Minibinder variants against a FeoA-like domain protein

Target, the ferrous iron transporter FeoA-like domain-containing protein from the Terrabacteria group: MQPLTKVMQGATCTVKWALGLPETVEKLHELKIEQGSKLQVVCKSSDYMIIGVGSKRYAVGNEIAGRIQV

Starting binder: MSALRRRLRQRLREAMRSRRIIHPSFDDESGKVDIFVFPKPDGRLVAAVFLDAGDANSLRILEADSIDDVVAQVLELVANN

In silico complex, binder last:
Amino acid sequence: MQPLTKVMQGATCTVKWALGLPETVEKLHELKIEQGSKLQVVCKSSDYMIIGVGSKRYAVGNEIAGRIQV
Amino acid sequence: MSALRRRLRQRLREAMRSRRIIHPSFDDESGKVDIFVFPKPDGRLVAAVFLDAGDANSLRILEADSIDDVVAQVLELVANN
Repeated sequence: MQPLTKVMQGATCTVKWALGLPETVEKLHELKIEQGSKLQVVCKSSDYMIIGVGSKRYAVGNEIAGRIQV
Repeated sequence: MSALRRRLRQRLREAMRSRRIIHPSFDDESGKVDIFVFPKPDGRLVAAVFLDAGDANSLRILEADSIDDVVAQVLELVANN
């Protein structure tokens, strides 16, 4: 189990759980980022990463991504 | 292009309010270009531009000190490709 921020660019992973403010967790669920979701790490930057969720891509701040365990 | 400039500027302003928000991509009306914009902790800005949304190798990274500079660089990059 590791934070999403440790996943290598190009790799795919499966979400185990996420922690954060209730509003943040609710937003993640709206985007289908929840237990069992498959994510692709498309690009990593110093403070953000771009992830693929199904057919969509999102830029997620590393603060939020670091609280997603995969 | 002027719609893209307006949307890009608006999106950048929203991103500057919080480094914690999740940003969906936005495009140039054609759906071919994917653009992600996010602020850095030091106040500088980053734009990740996929010149072809279906091609990960088309990714370009831009950094700048102001919103207007990021917008100008993104528009130039898109216009030249």

All structures and changes in binding were predicted by computer, and none was measured experimentally.

Round 1. The binder mutations I21R and D27R greatly improved predicted binding over the starting design, and this variant became the incumbent. In a binder loop, I21 had only grazed the target. R21 formed salt bridges with target D47 and E63, hydrogen-bonded to the D47 backbone, and paired its own backbone with target G61. Binder position 27 had no stable contact before or after, so the positive charge placed between two acids was the likelier cause, though it was not isolated.

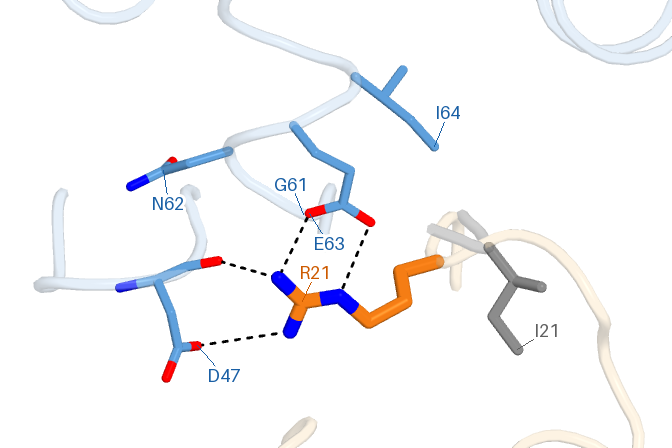
Binder mutation I21R, with the old side chain in gray, the new one in orange, and target D47, G61, N62, E63 and I64 in blue. Dashes in these pictures mark polar contacts in a single prediction; the text follows the consensus of the predictions, so the two can differ.

Round 2. Adding R20I and H23F improved predicted binding, and both were carried into the new incumbent. Binder I20 lay against target helix residues E23, T24 and K27, where arginine had reached only E23 and K27. On the binder's first strand, F23 kept the backbone hydrogen bond to target A59 and also packed against that residue. Either gain in nonpolar contact could have helped.

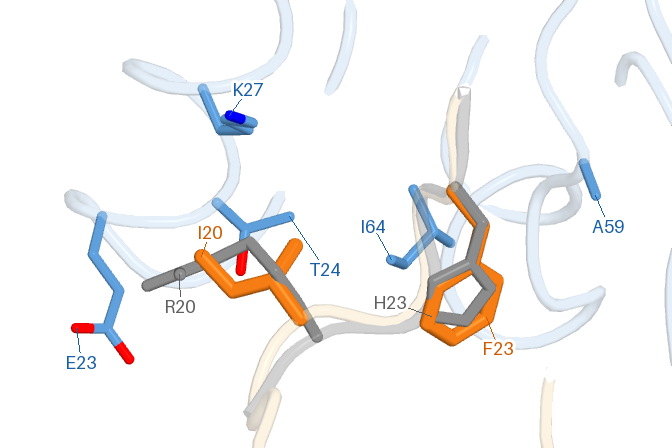
Binder mutations R20I and H23F with target E23, T24, K27, A59 and I64.

Round 3. D34Y with K40H had a strongly negative predicted effect. On the binder's second strand, D34 had formed a salt bridge with target R57, which tyrosine replaced with a hydrogen bond and packing. Binder H40 touched target D47 much as lysine had. Lost charge pairing was a plausible cause, but the two mutations were not separated.

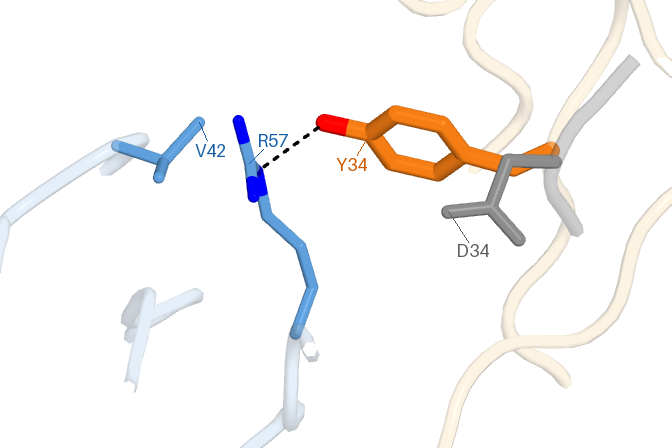
Binder mutation D34Y beside target V42 and R57.

Round 4. R21I and F38E sharply reduced predicted binding. The variant could not be placed reliably on the target, so only the old contacts offered clues. Isoleucine could not reproduce the salt bridge from binder R21 to target E63, and glutamate probably suited target Y48 and A59 poorly compared with the ring of binder F38.

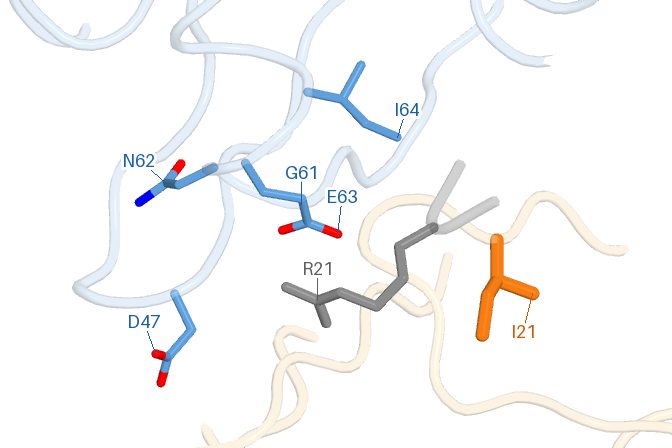
Binder mutation R21I near target D47, G61 and E63, with the variant overlaid on the earlier design's pose.

Round 5. With F38D and F50I, predicted binding was reduced. Binder D38 gave up the packing on target Y48 and A59 and brought a negative charge close to target D47. On the binder's third strand, F50 had covered target V42, I50 and R57, whereas isoleucine hardly reached the surface. Charge repulsion and lost packing may both have contributed.

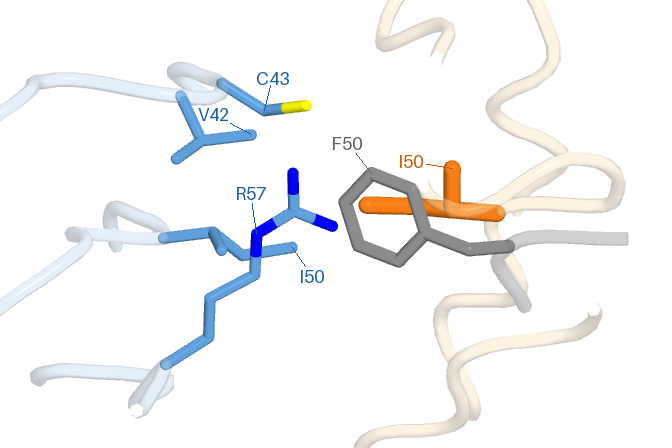
Binder mutation F50I with target V42, C43, I50 and R57.

Round 6. R21L and A48W left predicted binding essentially unchanged, and the incumbent stayed. Binder L21 retained the backbone bond to target G61 but lost the arginine's links to target D47 and E63. Binder W48 rested on target C43, S45 and I50, where alanine had made almost no contact. The new packing may have offset a loss at position 21, or neither change mattered much.

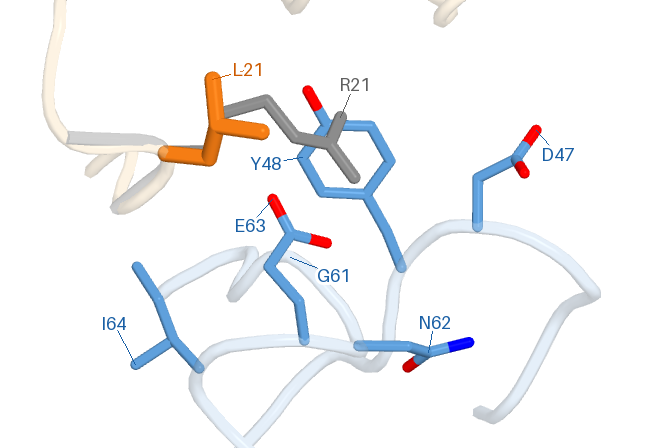
Binder mutation R21L near target D47, Y48, G61 and E63.

Round 7. The predicted effect of P24I with F36E was strongly negative. Binder F36 had spanned target I50, R57, Y58 and A59, while glutamate reached only R57 and Y58. Binder positions 22 and 24 also lost their contact with target Y58. A carboxylate probably fitted this partly nonpolar patch badly, although this round alone could not divide the loss between the mutations.

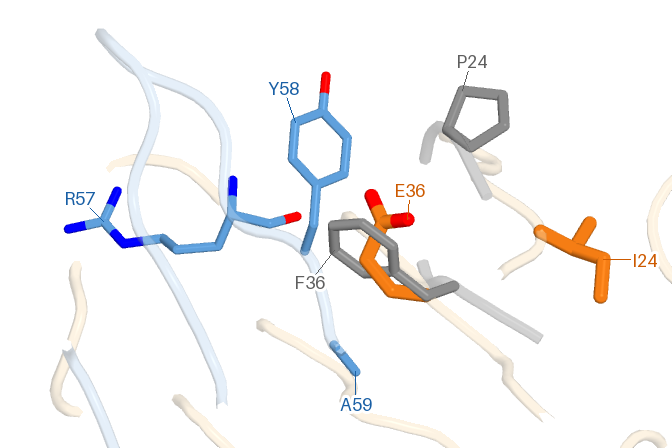
Binder mutations F36E and P24I with target R57, Y58 and A59, the old binder overlaid on the new pose.

Round 8. F23R alone reduced predicted binding. The backbone hydrogen bond to target A59 survived, but the packing on that alanine disappeared, and binder I20 lost touch with target K27. A salt bridge between binder R21 and target D47 did not make up the difference. This suggested that the side chain at binder position 23 mattered in addition to its backbone.

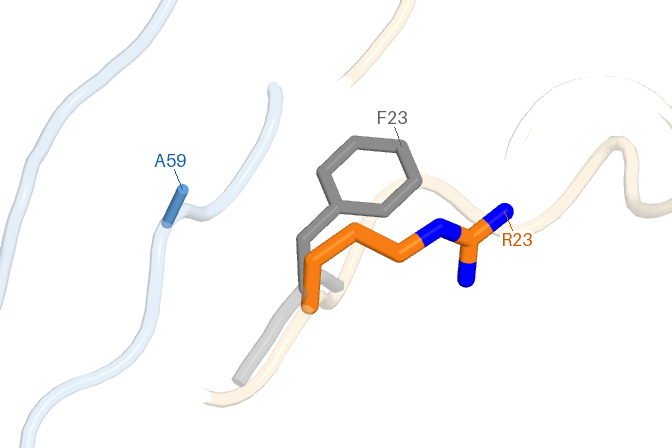
Binder mutation F23R beside target A59.

Round 9. Predicted binding was reduced by V46A together with F50Y. Binder V46 had only brushed target Y48, and alanine made no lasting contact. Binder Y50 still lay on target V42 and R57 but no longer on target I50. The added hydroxyl may have suited this hydrophobic spot poorly, though a cost from shortening V46 could not be excluded.

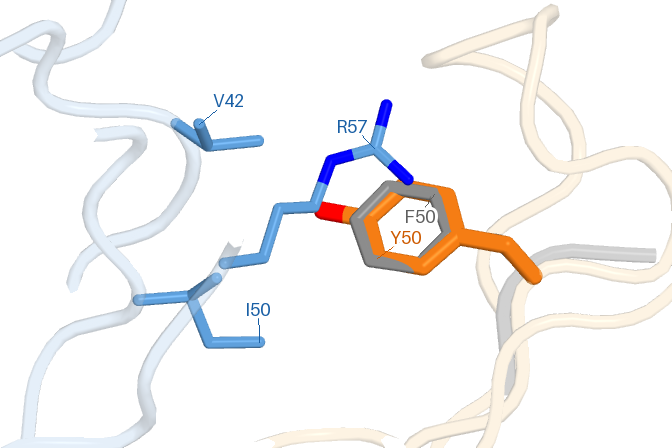
Binder mutation F50Y with target V42, I50 and R57.

Round 10. F23K and F50Q had a negative predicted effect. Like arginine before it, lysine at binder position 23 kept only the backbone bond to target A59. Binder Q50 hydrogen-bonded to target R57 in place of the ring's packing on target V42, I50 and R57. Both mutations traded an aromatic surface for a flexible polar chain, and the new hydrogen bond apparently did not compensate.

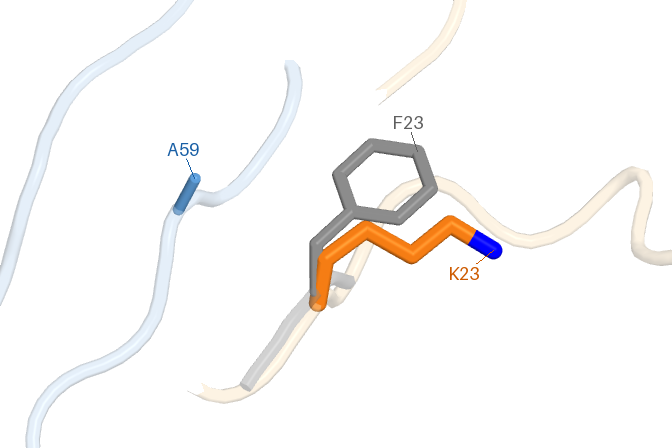
Binder mutation F23K beside target A59.

Round 11. I22A with F23Y greatly reduced predicted binding. Binder I22 had nestled among target L28, Y58, V60 and I64, a hydrophobic cluster drawn from helices and a strand, and alanine was too short to do more than skim the site. Binder Y23 preserved both the backbone bond and the packing at target A59. The contacts therefore pointed to the vacated space at position 22.

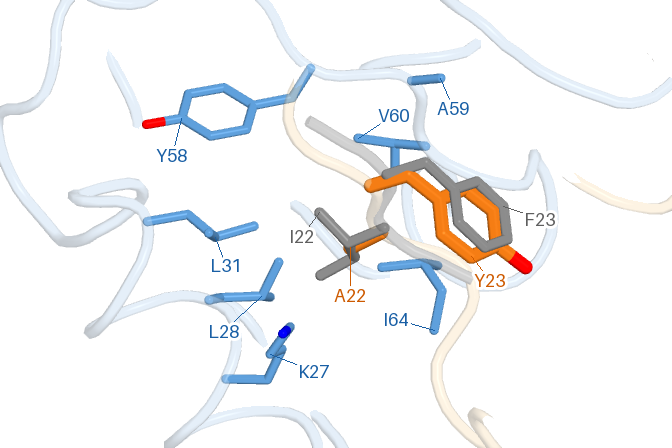
Binder mutations I22A and F23Y among target K27, L28, L31, Y58, A59, V60 and I64.

Round 12. Combining R21Y and F50E reduced predicted binding. Binder Y21 stayed against target G61 but lost the bonds to target D47 and E63. Binder E50 exchanged hydrophobic packing for a salt bridge with target R57, while binder D34 and A53 lost their own bonds to that arginine and binder G54 gained one. The new acid seemed to compete for a partner that was already engaged.

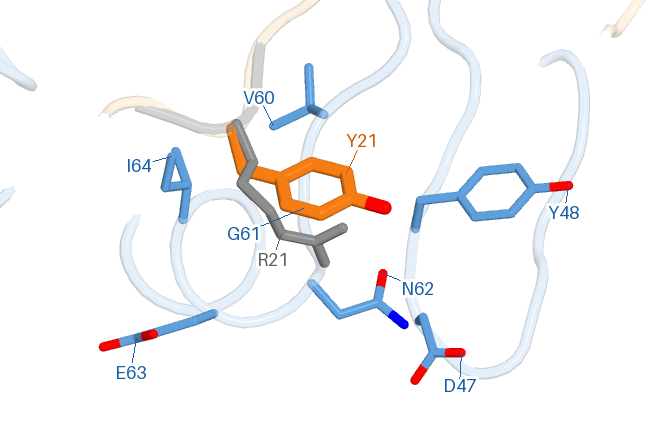
Binder mutation R21Y near target D47, Y48, G61 and E63.

Round 13. On its own, F50T had a negative predicted effect. Threonine scarcely reached target R57 and lost contact with target V42 and I50. The bonds from binder D34 and A53 to target R57 also disappeared. This single mutation suggested that binder F50 both covered a hydrophobic patch and helped hold the target arginine in place for its polar partners.

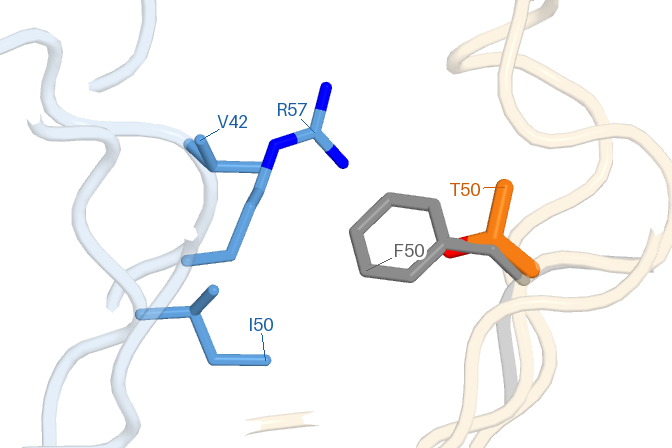
Binder mutation F50T with target V42, I50 and R57.

Round 14. After R19K and F23Y, predicted binding was about the same, and neither was kept. Binder K19 lost the salt bridge that arginine had made with target E23, while binder Y23 met target A59 just as phenylalanine had. The salt bridge from the loop appeared to contribute little.

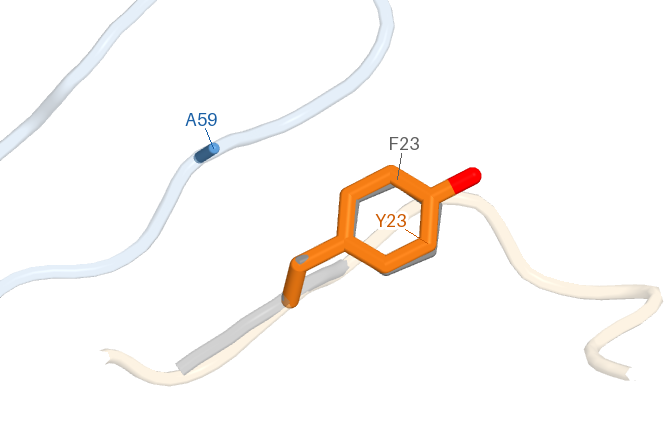
Binder mutation F23Y beside target A59.

Round 15. F23Y by itself left predicted binding effectively unchanged, so the incumbent retained F23. Tyrosine again kept the backbone bond and packing at target A59, suggesting that either aromatic ring could serve here. This result also implicated I22A as the main source of the large loss in round 11.

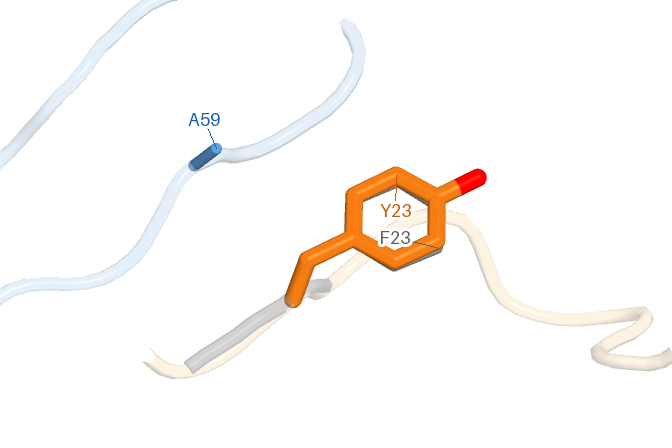
Binder mutation F23Y with target residue A59.

Round 16. The predicted effect of P24I alone was roughly neutral, and it was not adopted. Binder I24 leaned on target Y58 as proline had, although binder I20 lost contact with target K27 and binder I22 with target Y58. Since this mutation was tolerated, F36E was the likelier cause of the large loss in round 7.

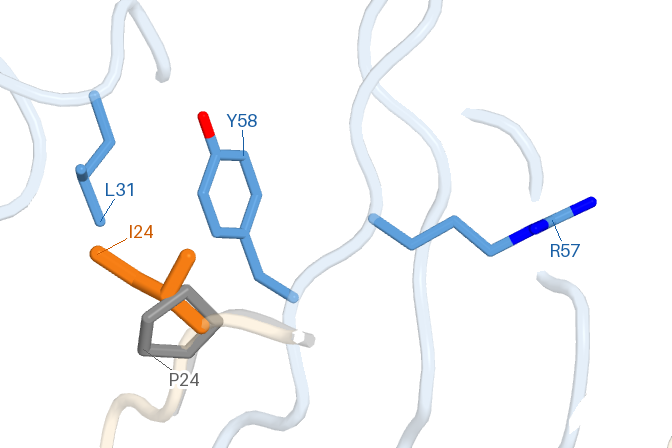
Binder mutation P24I with target L31, R57 and Y58.

Round 17. F36I improved predicted binding, and the variant became the incumbent. Binder I36 no longer reached target I50 but stayed against target R57, Y58 and A59. Binder S25 gained packing on target R57 and a hydrogen bond to its backbone. The smaller, beta-branched side chain, well suited to a strand, may have let the chains settle closer while keeping the nonpolar character that glutamate lacked.

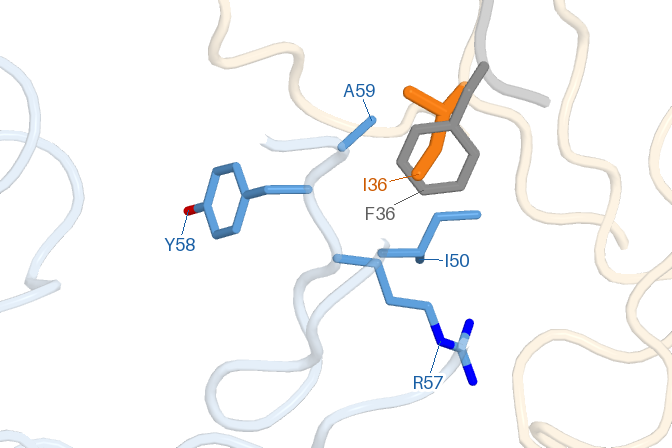
Binder mutation F36I with target I50, R57, Y58 and A59.

Round 18. P24A and A56P made no appreciable difference to predicted binding and were not carried forward. Alanine at binder position 24 still touched target Y58, and binder loop position 56 remained at the fringe, near target V42 and R57. Neither position appeared to depend on its original side chain.

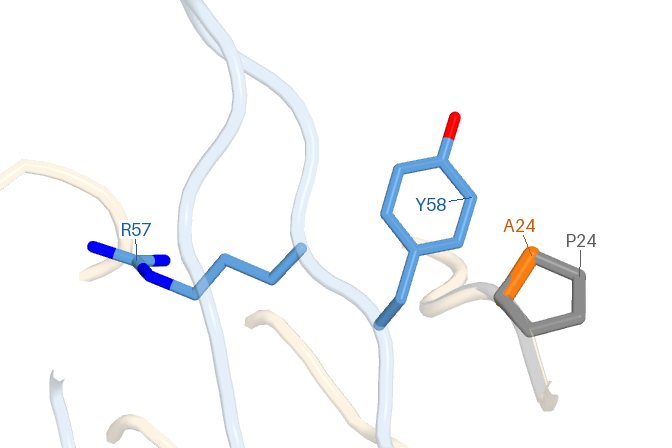
Binder mutation P24A beside target R57 and Y58.

Round 19. With R19E, predicted binding was essentially unchanged, and the incumbent stood. Reversing the charge removed the salt bridge to target E23 and left binder E19 without a stable contact. As in round 14, that ion pair seemed dispensable, perhaps because water competes well for such charges.

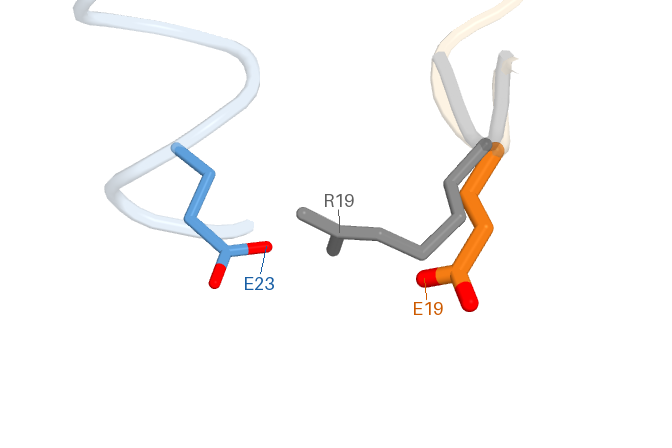
Binder mutation R19E near target E23.

The best design overall was the incumbent from round 17, which carried R20I, I21R, H23F, D27R and F36I. Its predicted binding was greatly improved over the starting design, and its interface was modelled with confidence.

Final binder: MSALRRRLRQRLREAMRSRIRIFPSFRDESGKVDIIVFPKPDGRLVAAVFLDAGDANSLRILEADSIDDVVAQVLELVANN

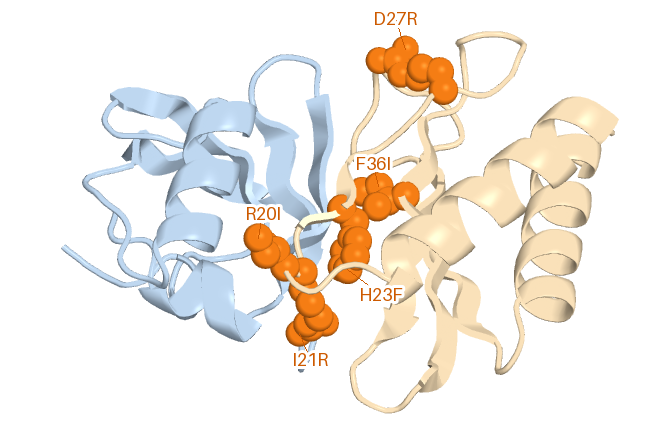
The whole final complex, with the target in pale blue, the binder in pale orange, and side chains that differ from the start as orange spheres.

The predictions favored a binder that paired its backbone with the target's strand, through binder positions 21, 23 and 25 against target G61, A59 and R57, and surrounded that pairing with nonpolar side chains. The clearest preferences were for a substantial hydrophobic residue such as isoleucine at binder position 22, facing target L28, L31, Y58, V60 and I64, an aromatic ring at 23 over target A59, and phenylalanine at 50 over target V42, I50 and R57. At binder position 36, isoleucine was favored over phenylalanine.

Support for binder I20, F38 and the charged contacts came only from paired mutations. With that limit, the predictions favored an acid at binder position 34 for target R57 and arginine at 21 near target D47 and E63, although leucine at 21 was tolerated alongside A48W. Binder positions 19, 24 and 56 allowed substitution. The predictions argued against shrinking binder I22, putting a basic residue at 23, introducing acids at 36 or 38, or making F50 smaller or more polar, even when the replacement gained a hydrogen bond or salt bridge.